Engineer: The surface this minibinder covers has a hydrophobic patch, a stretch of exposed backbone, and loops bearing lysine and arginine. It belongs to the tRNA-binding domain of methionine--tRNA ligase from Mannheimia succiniciproducens.

The target: DFAKIDLRVAKVIKCEEVPESKKLLKFQLDLGFEQRQVLSGIKGAYNNPEELEGRFVIVVANLAPRKMKFGVSEGMILSAGTGGEDLYLLDVDAGVKAGSRVM

The starting binder: GEREILRRLRRALERHDAREVVAVMKEAADEGLGPAALRLLQREIRRKTRRELKRLLAAFFDHAPEFSSVDSQQVLSIAFAELLAQIAAQ

Predicted complex (target, then binder):
Amino acid sequence: DFAKIDLRVAKVIKCEEVPESKKLLKFQLDLGFEQRQVLSGIKGAYNNPEELEGRFVIVVANLAPRKMKFGVSEGMILSAGTGGEDLYLLDVDAGVKAGSRVM
Amino acid sequence: GEREILRRLRRALERHDAREVVAVMKEAADEGLGPAALRLLQREIRRKTRRELKRLLAAFFDHAPEFSSVDSQQVLSIAFAELLAQIAAQ
């Protein structure tokens, strides 16, 4: 049920293009207790990935790893919008720490 | 086609068939119909009870590994966020 889903604030340590993909960005995320690779299809909305480094995102942290064409994704970054280029990352107030739970 | 997929999605939502909703959402995303499917989902979840929303969210969670294409990943991420937001609003 709802209580089993683990939502965390994560800090973007590194964000880079996946050269073979027009849509994917590869994230190295700091969840406080570990770092993870997460793949997210938001390149269309965020075409300068270096600008994302240092920001916070919200992650579903307890999904089974997903094997995608360009690698394994160990989480899911939440987005708003309708897809395609109409995608927006969810923002978090300054002062939050990586690994903070979202309740 | 397009009308068939969206009709199946609407029917699954009306029937509270969470597994079918997830399956059709993934199919729609893989067929380039993600935005239309999300728009329909967004409208219909406003009418659902907290229990129905939690069941749907759990189904997306349980079947998340099946969303392996880039387009289906976008749909999964947005659907998840919208369901969480709707649950929180109630």

How are variants compared?

Analyst: Each is set against the current lead. Structures and outcomes are computed, not measured, with binding judged by how a structure prediction model scores the interface.

Engineer: Binder Ala64 rests on target Leu63, and binder Val70 on target Lys23 and Leu24. What does Ala64Glu + Val70Asp do?

Analyst: Computed binding goes down sharply, and no reliable pose emerges. Charges probably suit these nonpolar contacts poorly, though neither replacement is isolated.

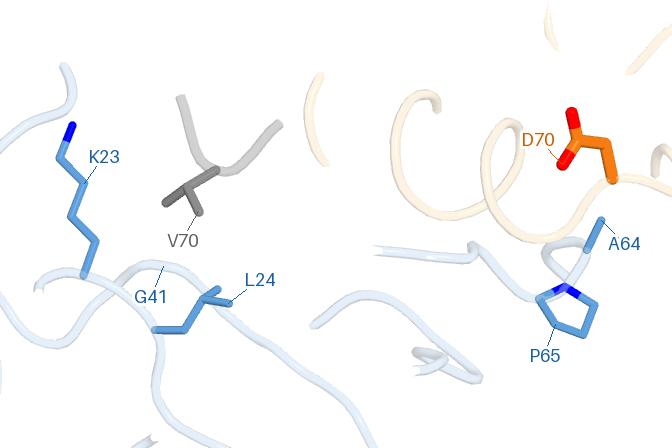
Val70Asp overlaid on the earlier pose near target Lys23 and Leu24, with the old side chain gray, the new one orange and target residues blue. Each close-up shows one of several predicted models, with close polar atoms joined by dashes; the discussion ignores those that don't recur across predictions.

Engineer: And Phe61Ile + Ser77Asp? The phenylalanine meets target Ile5, Asn62 and Leu63; the serine touches target Met76 and hydrogen-bonds to the backbone of Ile77 and Ser79.

Analyst: The pair is predicted to be severely damaging. The binder cannot be placed with confidence, perhaps because it loses a broad ring while burying a charge against backbone.

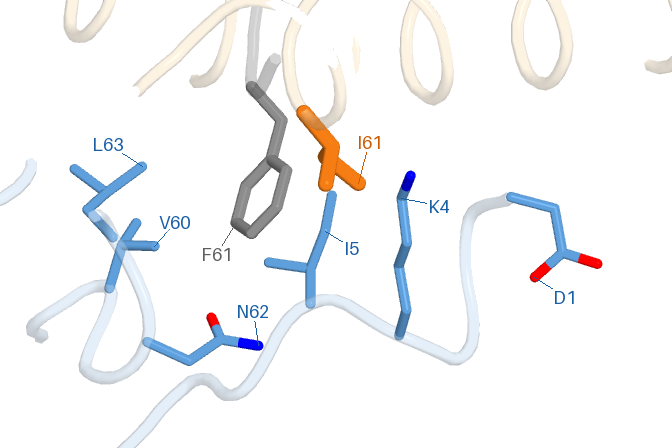
Phe61Ile overlaid on the earlier pose near target Ile5, Asn62 and Leu63.

Engineer: What about Pro65Glu + Phe80Met? The proline grazes target Ala64 and Arg66, while the phenylalanine lies against target Ile5, Val60, Met76 and Leu78.

Analyst: Computed binding goes up, making this the current lead. Both new side chains touch lightly, but binder Phe61 gains target Val60, and the backbone of binder Phe67 bonds to target Arg66. Flexible methionine may let the binder settle, or removing proline may ease its helix.

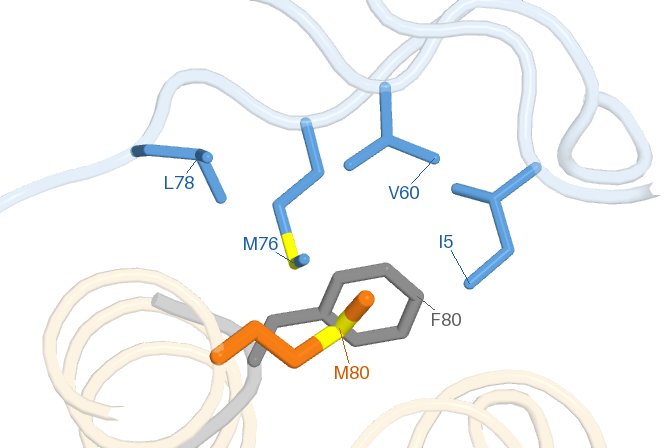
Phe80Met beside target Ile5, Val60, Met76 and Leu78.

Engineer: Binder Gln73 leans on target Arg66, and binder Leu84 on target Phe2 and Leu7. How does Gln73Leu + Leu84Gln fare?

Analyst: It is far inferior by the score, with no dependable pose. A polar amide in the hydrophobic patch is a plausible cause, as is a greasy side chain beside arginine.

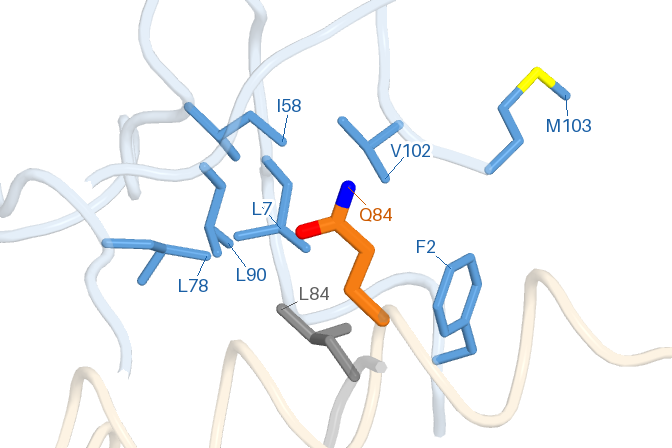
Leu84Gln among target Phe2, Leu7, Ile58 and Val102.

Engineer: And Phe61Leu alone? The ring now spans target Lys4, Ile5, Val60, Asn62 and Leu63.

Analyst: Computed binding goes down steeply. Leucine retains only Ile5 of these, and the salt bridge from binder Asp62 to target Lys4 disappears. Hydrophobicity alone seems insufficient without the ring's breadth.

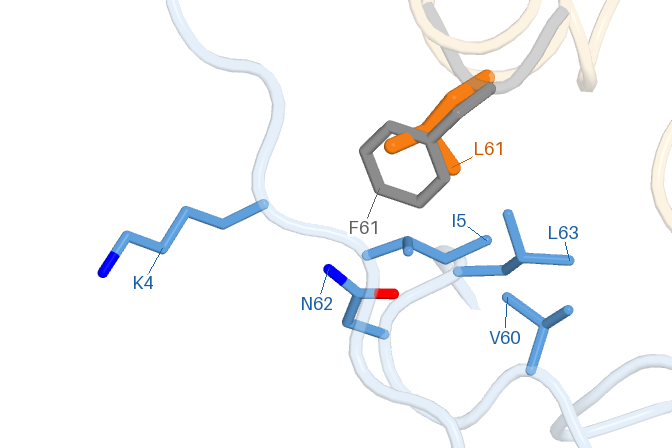
Phe61Leu beside target Lys4, Ile5, Val60 and Leu63.

Engineer: Take Ser68Trp + Met80Val. The serine brushes target Arg66, and the methionine target Val60, Met76 and Leu78.

Analyst: This variant is predicted to be highly damaging. Tryptophan lies against target Arg66 and valine against target Leu78, while other contacts slip. Short, branched valine may fit its helix poorly, but the bulky tryptophan could also be responsible.

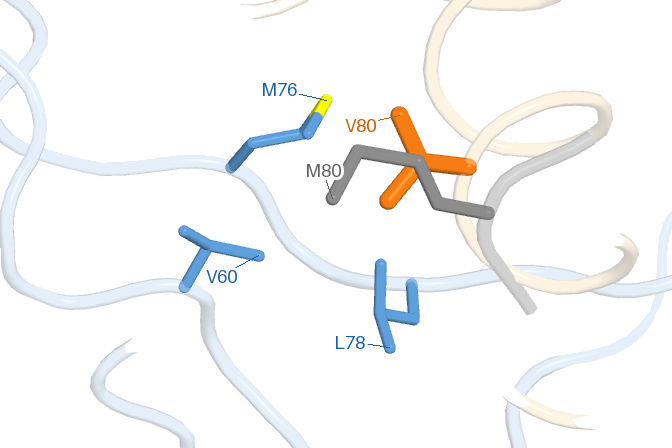
Met80Val beside target Val60, Met76 and Leu78.

Engineer: Binder Ala64 now only skims target Leu63 and Arg66. What happens with Ala64Leu?

Analyst: By the score, it is much inferior. Leucine contacts target Leu63 and its backbone bonds to target Arg66, but binder Phe61 loses Leu63. The added bulk probably displaces the ring.

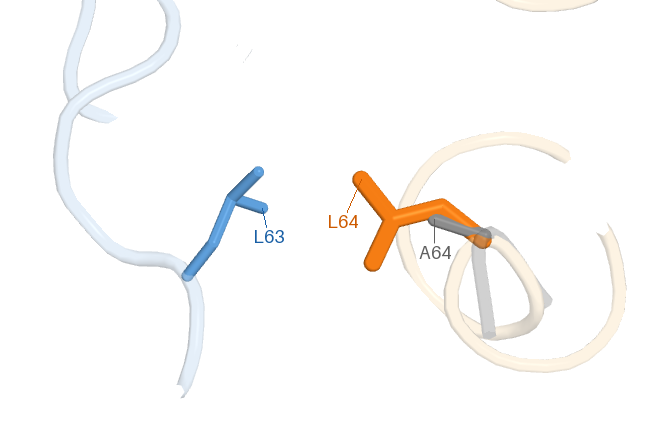
Ala64Leu beside target Leu63.

Engineer: How about Pro35His + Ala81Asn? The proline lightly touches target Thr82, and the alanine target Leu78, Ser79 and Leu90.

Analyst: Computed binding is about unchanged, so the current lead stays. Histidine hydrogen-bonds to target Thr82 and asparagine to the backbone of target Ser79. Losses elsewhere, including binder Phe67's bond, may offset these gains.

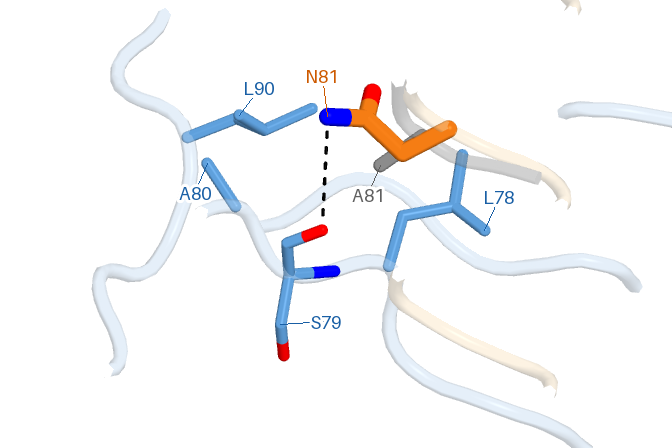
Ala81Asn beside target Leu78, Ser79 and Leu90.

Engineer: And Met80Glu, where methionine just reaches target Val60, Met76 and Leu78?

Analyst: Computed binding goes far down, leaving no trustworthy pose. Burying a carboxylate among hydrophobic side chains probably costs too much lost hydration.

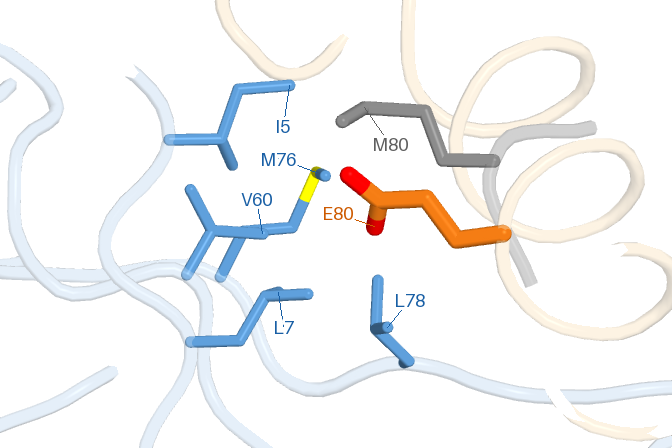
Met80Glu overlaid on the earlier pose near target Val60, Met76 and Leu78.

Engineer: Binder Arg39 grazes target Thr82, and binder Gln42 bonds to the backbone of target Gly81. What of Arg39Tyr + Gln42His?

Analyst: It is predicted to be tolerated, without gain. Neither new residue holds a steady contact, suggesting that the glutamine's bond is dispensable.

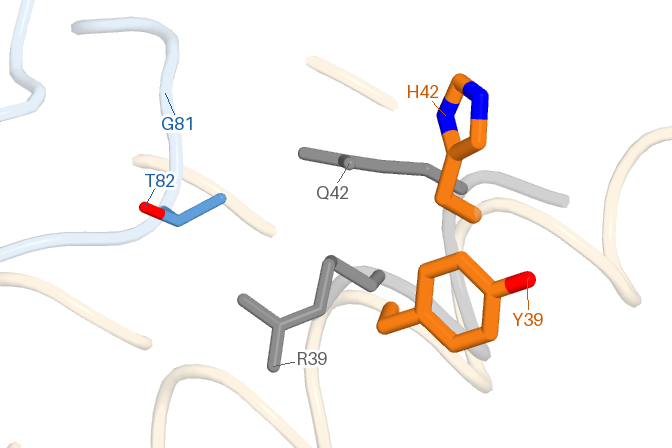
Arg39Tyr + Gln42His near target Gly81 and Thr82.

Engineer: What about Gln74Tyr? The glutamine hydrogen-bonds to the target backbone at Gly41 and Gly84, and touches target Leu87.

Analyst: That is far inferior by the score. Tyrosine rests on target Gly83 and makes neither bond. An amide, able to donate and accept through separate atoms, seems better suited to bridging these loops.

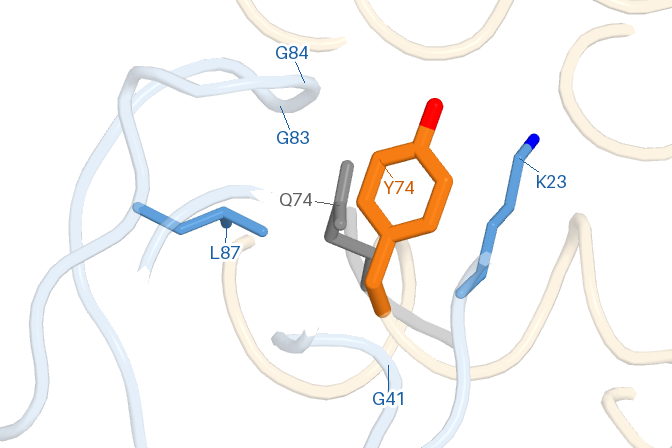
Gln74Tyr among target Gly41, Gly83, Gly84 and Leu87.

Engineer: Binder Ile78 covers target Ser79, Gly81, Thr82 and Leu87. How does Ile78Val compare?

Analyst: Computed binding holds about level. Valine sits against target Ala80 and Gly81, so a smaller hydrophobic residue apparently suffices.

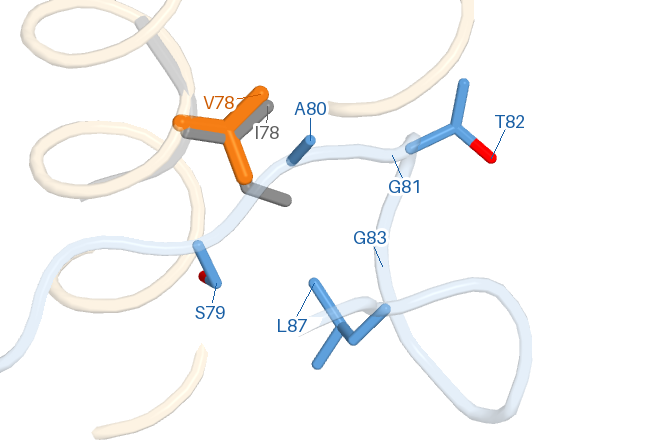
Ile78Val beside target Ser79, Ala80, Gly81 and Leu87.

Engineer: And Ser68Asp, in the binder loop that brushes target Arg66?

Analyst: The replacement is predicted to be tolerated, with little change. Aspartate also only brushes the arginine, forming no salt bridge despite the opposite charge.

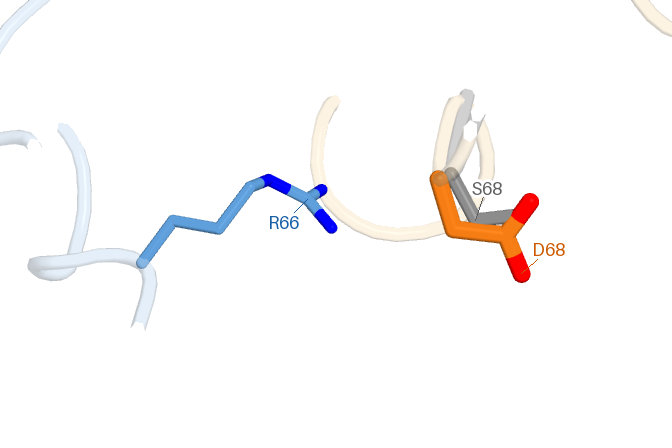
Ser68Asp near target Arg66.

Engineer: Consider Glu65Ala + Ile87Val. The glutamate skims target Arg66, and the isoleucine touches target Phe2.

Analyst: The score is much the same. Alanine still skims the arginine, while valine has no steady contact. Neither original side chain appears essential.

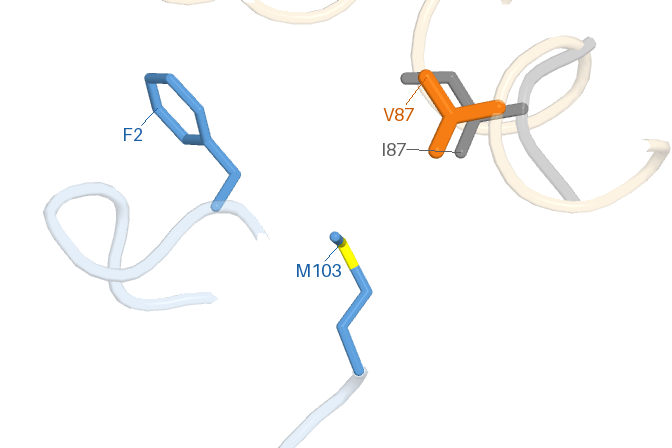
Ile87Val near target Phe2 and Met103.

Engineer: What does Gln73Ala + Glu82Arg do? The glutamine lies along target Arg66, and the glutamate grazes target Gly81.

Analyst: Computed binding goes down. The new arginine bonds to target Gly81's backbone, but alanine hardly reaches target Arg66, which also loses its bond to binder Phe67. Weaker support for Arg66 may contribute, though the replacements are not separated.

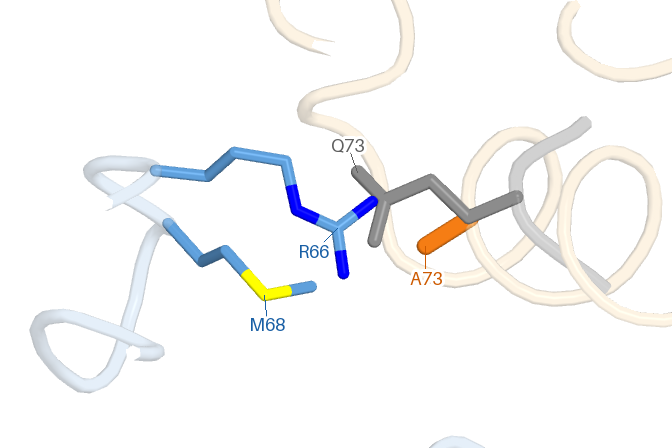
Gln73Ala beside target Arg66 and Met68.

Engineer: And Phe67Leu + Glu82Asp? The phenylalanine's backbone bonds to target Arg66, with the glutamate again near target Gly81.

Analyst: This pair is inferior by the score. Leucine keeps the bond, aspartate loses contact, and binder Ser77 loses its bonds to the target backbone. The contacts do not reveal which replacement disturbs the serine.

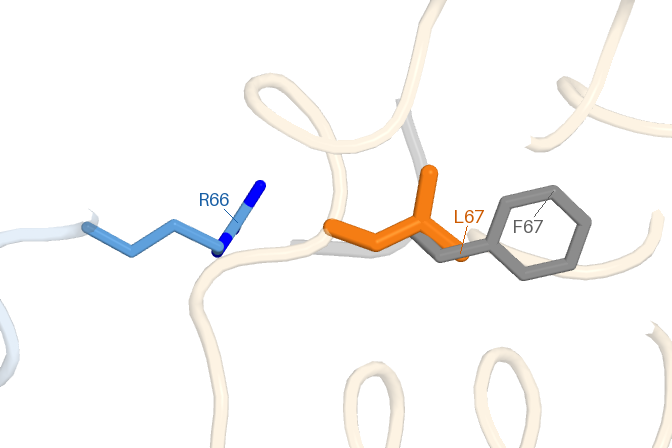
Phe67Leu near target Arg66.

Engineer: How about Ser77Leu? The serine sits against target Met76 and bonds to the target backbone at Ile77 and Ser79.

Analyst: It is predicted to be very damaging, and the binder's placement becomes uncertain. Together with the aspartate variant, this suggests room for only a small, uncharged residue.

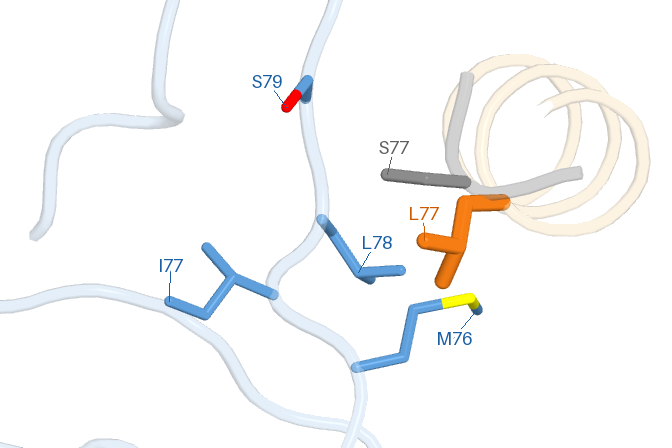
Ser77Leu overlaid on the earlier pose near target Met76, Ile77 and Ser79.

Engineer: Binder Ala81 lightly touches target Leu78, Ser79 and Leu90. What happens with Ala81Gly?

Analyst: Computed binding goes up strongly, and this becomes the current lead. Glycine touches just as lightly, but binder Ser77 trades its earlier bonds for a backbone-to-backbone bond with target Ser79. Binder Glu82 now meets target Ala80 and bonds to target Gly81's backbone. Removing the methyl probably lets the helix lie closer.

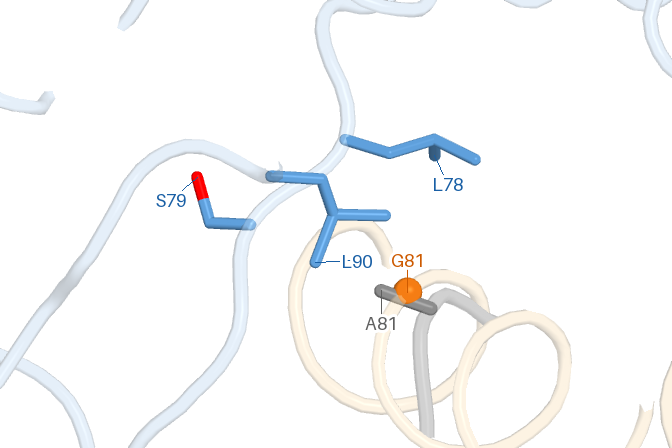
Ala81Gly beside target Leu78, Ser79 and Leu90.

Engineer: And Asp62Glu + Gly81Tyr? The aspartate forms a salt bridge with target Lys4, and the glycine has those same light contacts.

Analyst: By the score, it is far inferior. The salt bridge disappears, tyrosine presses on target Ser79, Ala80 and Leu90, and binder Phe61 loses target Lys4 and Val60. Tyrosine may wedge the helix outward, although the lost bridge could matter too.

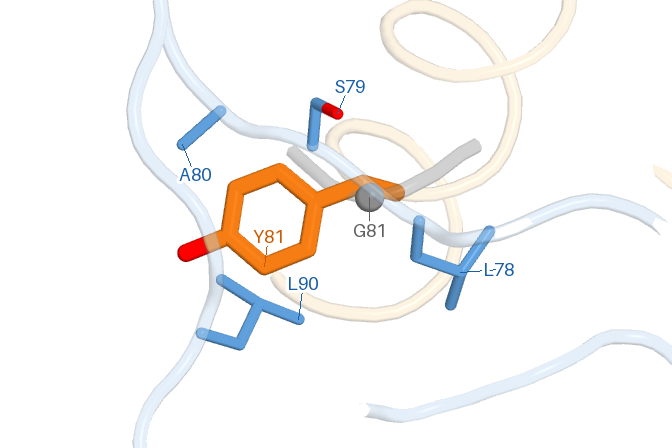
Gly81Tyr beside target Ser79, Ala80 and Leu90.

Engineer: Which design ranks highest overall?

Analyst: The one carrying Pro65Glu + Phe80Met + Ala81Gly, which is far superior to the start by the score.

Its sequence: GEREILRRLRRALERHDAREVVAVMKEAADEGLGPAALRLLQREIRRKTRRELKRLLAAFFDHAEEFSSVDSQQVLSIAMGELLAQIAAQ

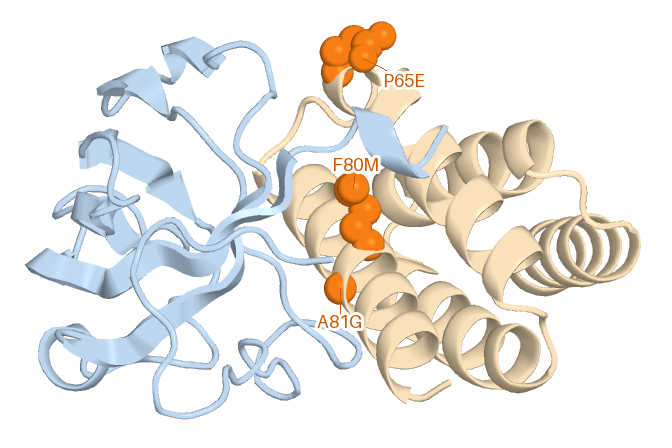
The final complex, with the target pale blue, the binder pale orange and side chains that differ from the start as orange spheres.

Engineer: What does this target want from a binder?

Analyst: The predictions favor a helix lying close along the target backbone around Ser79, with small Ser77, minimal Gly81 and the amide of Gln74 on the binder side. Over the hydrophobic patch, they favor the binder's aromatic Phe61 and, less certainly, flexible Met80 and nonpolar Leu84. Binder Gln73 and the Phe67 backbone appear to support target Arg66, while binder Asp62 and Asp71 pair with target lysines.

Binder positions 35, 39, 42, 65, 78 and 87 allow some variation. The predictions argue against negative charge at 80, losing the ring at 61, and bulk at 64, 74, 77 and probably 81, where asparagine is tolerated but glycine ranks highest.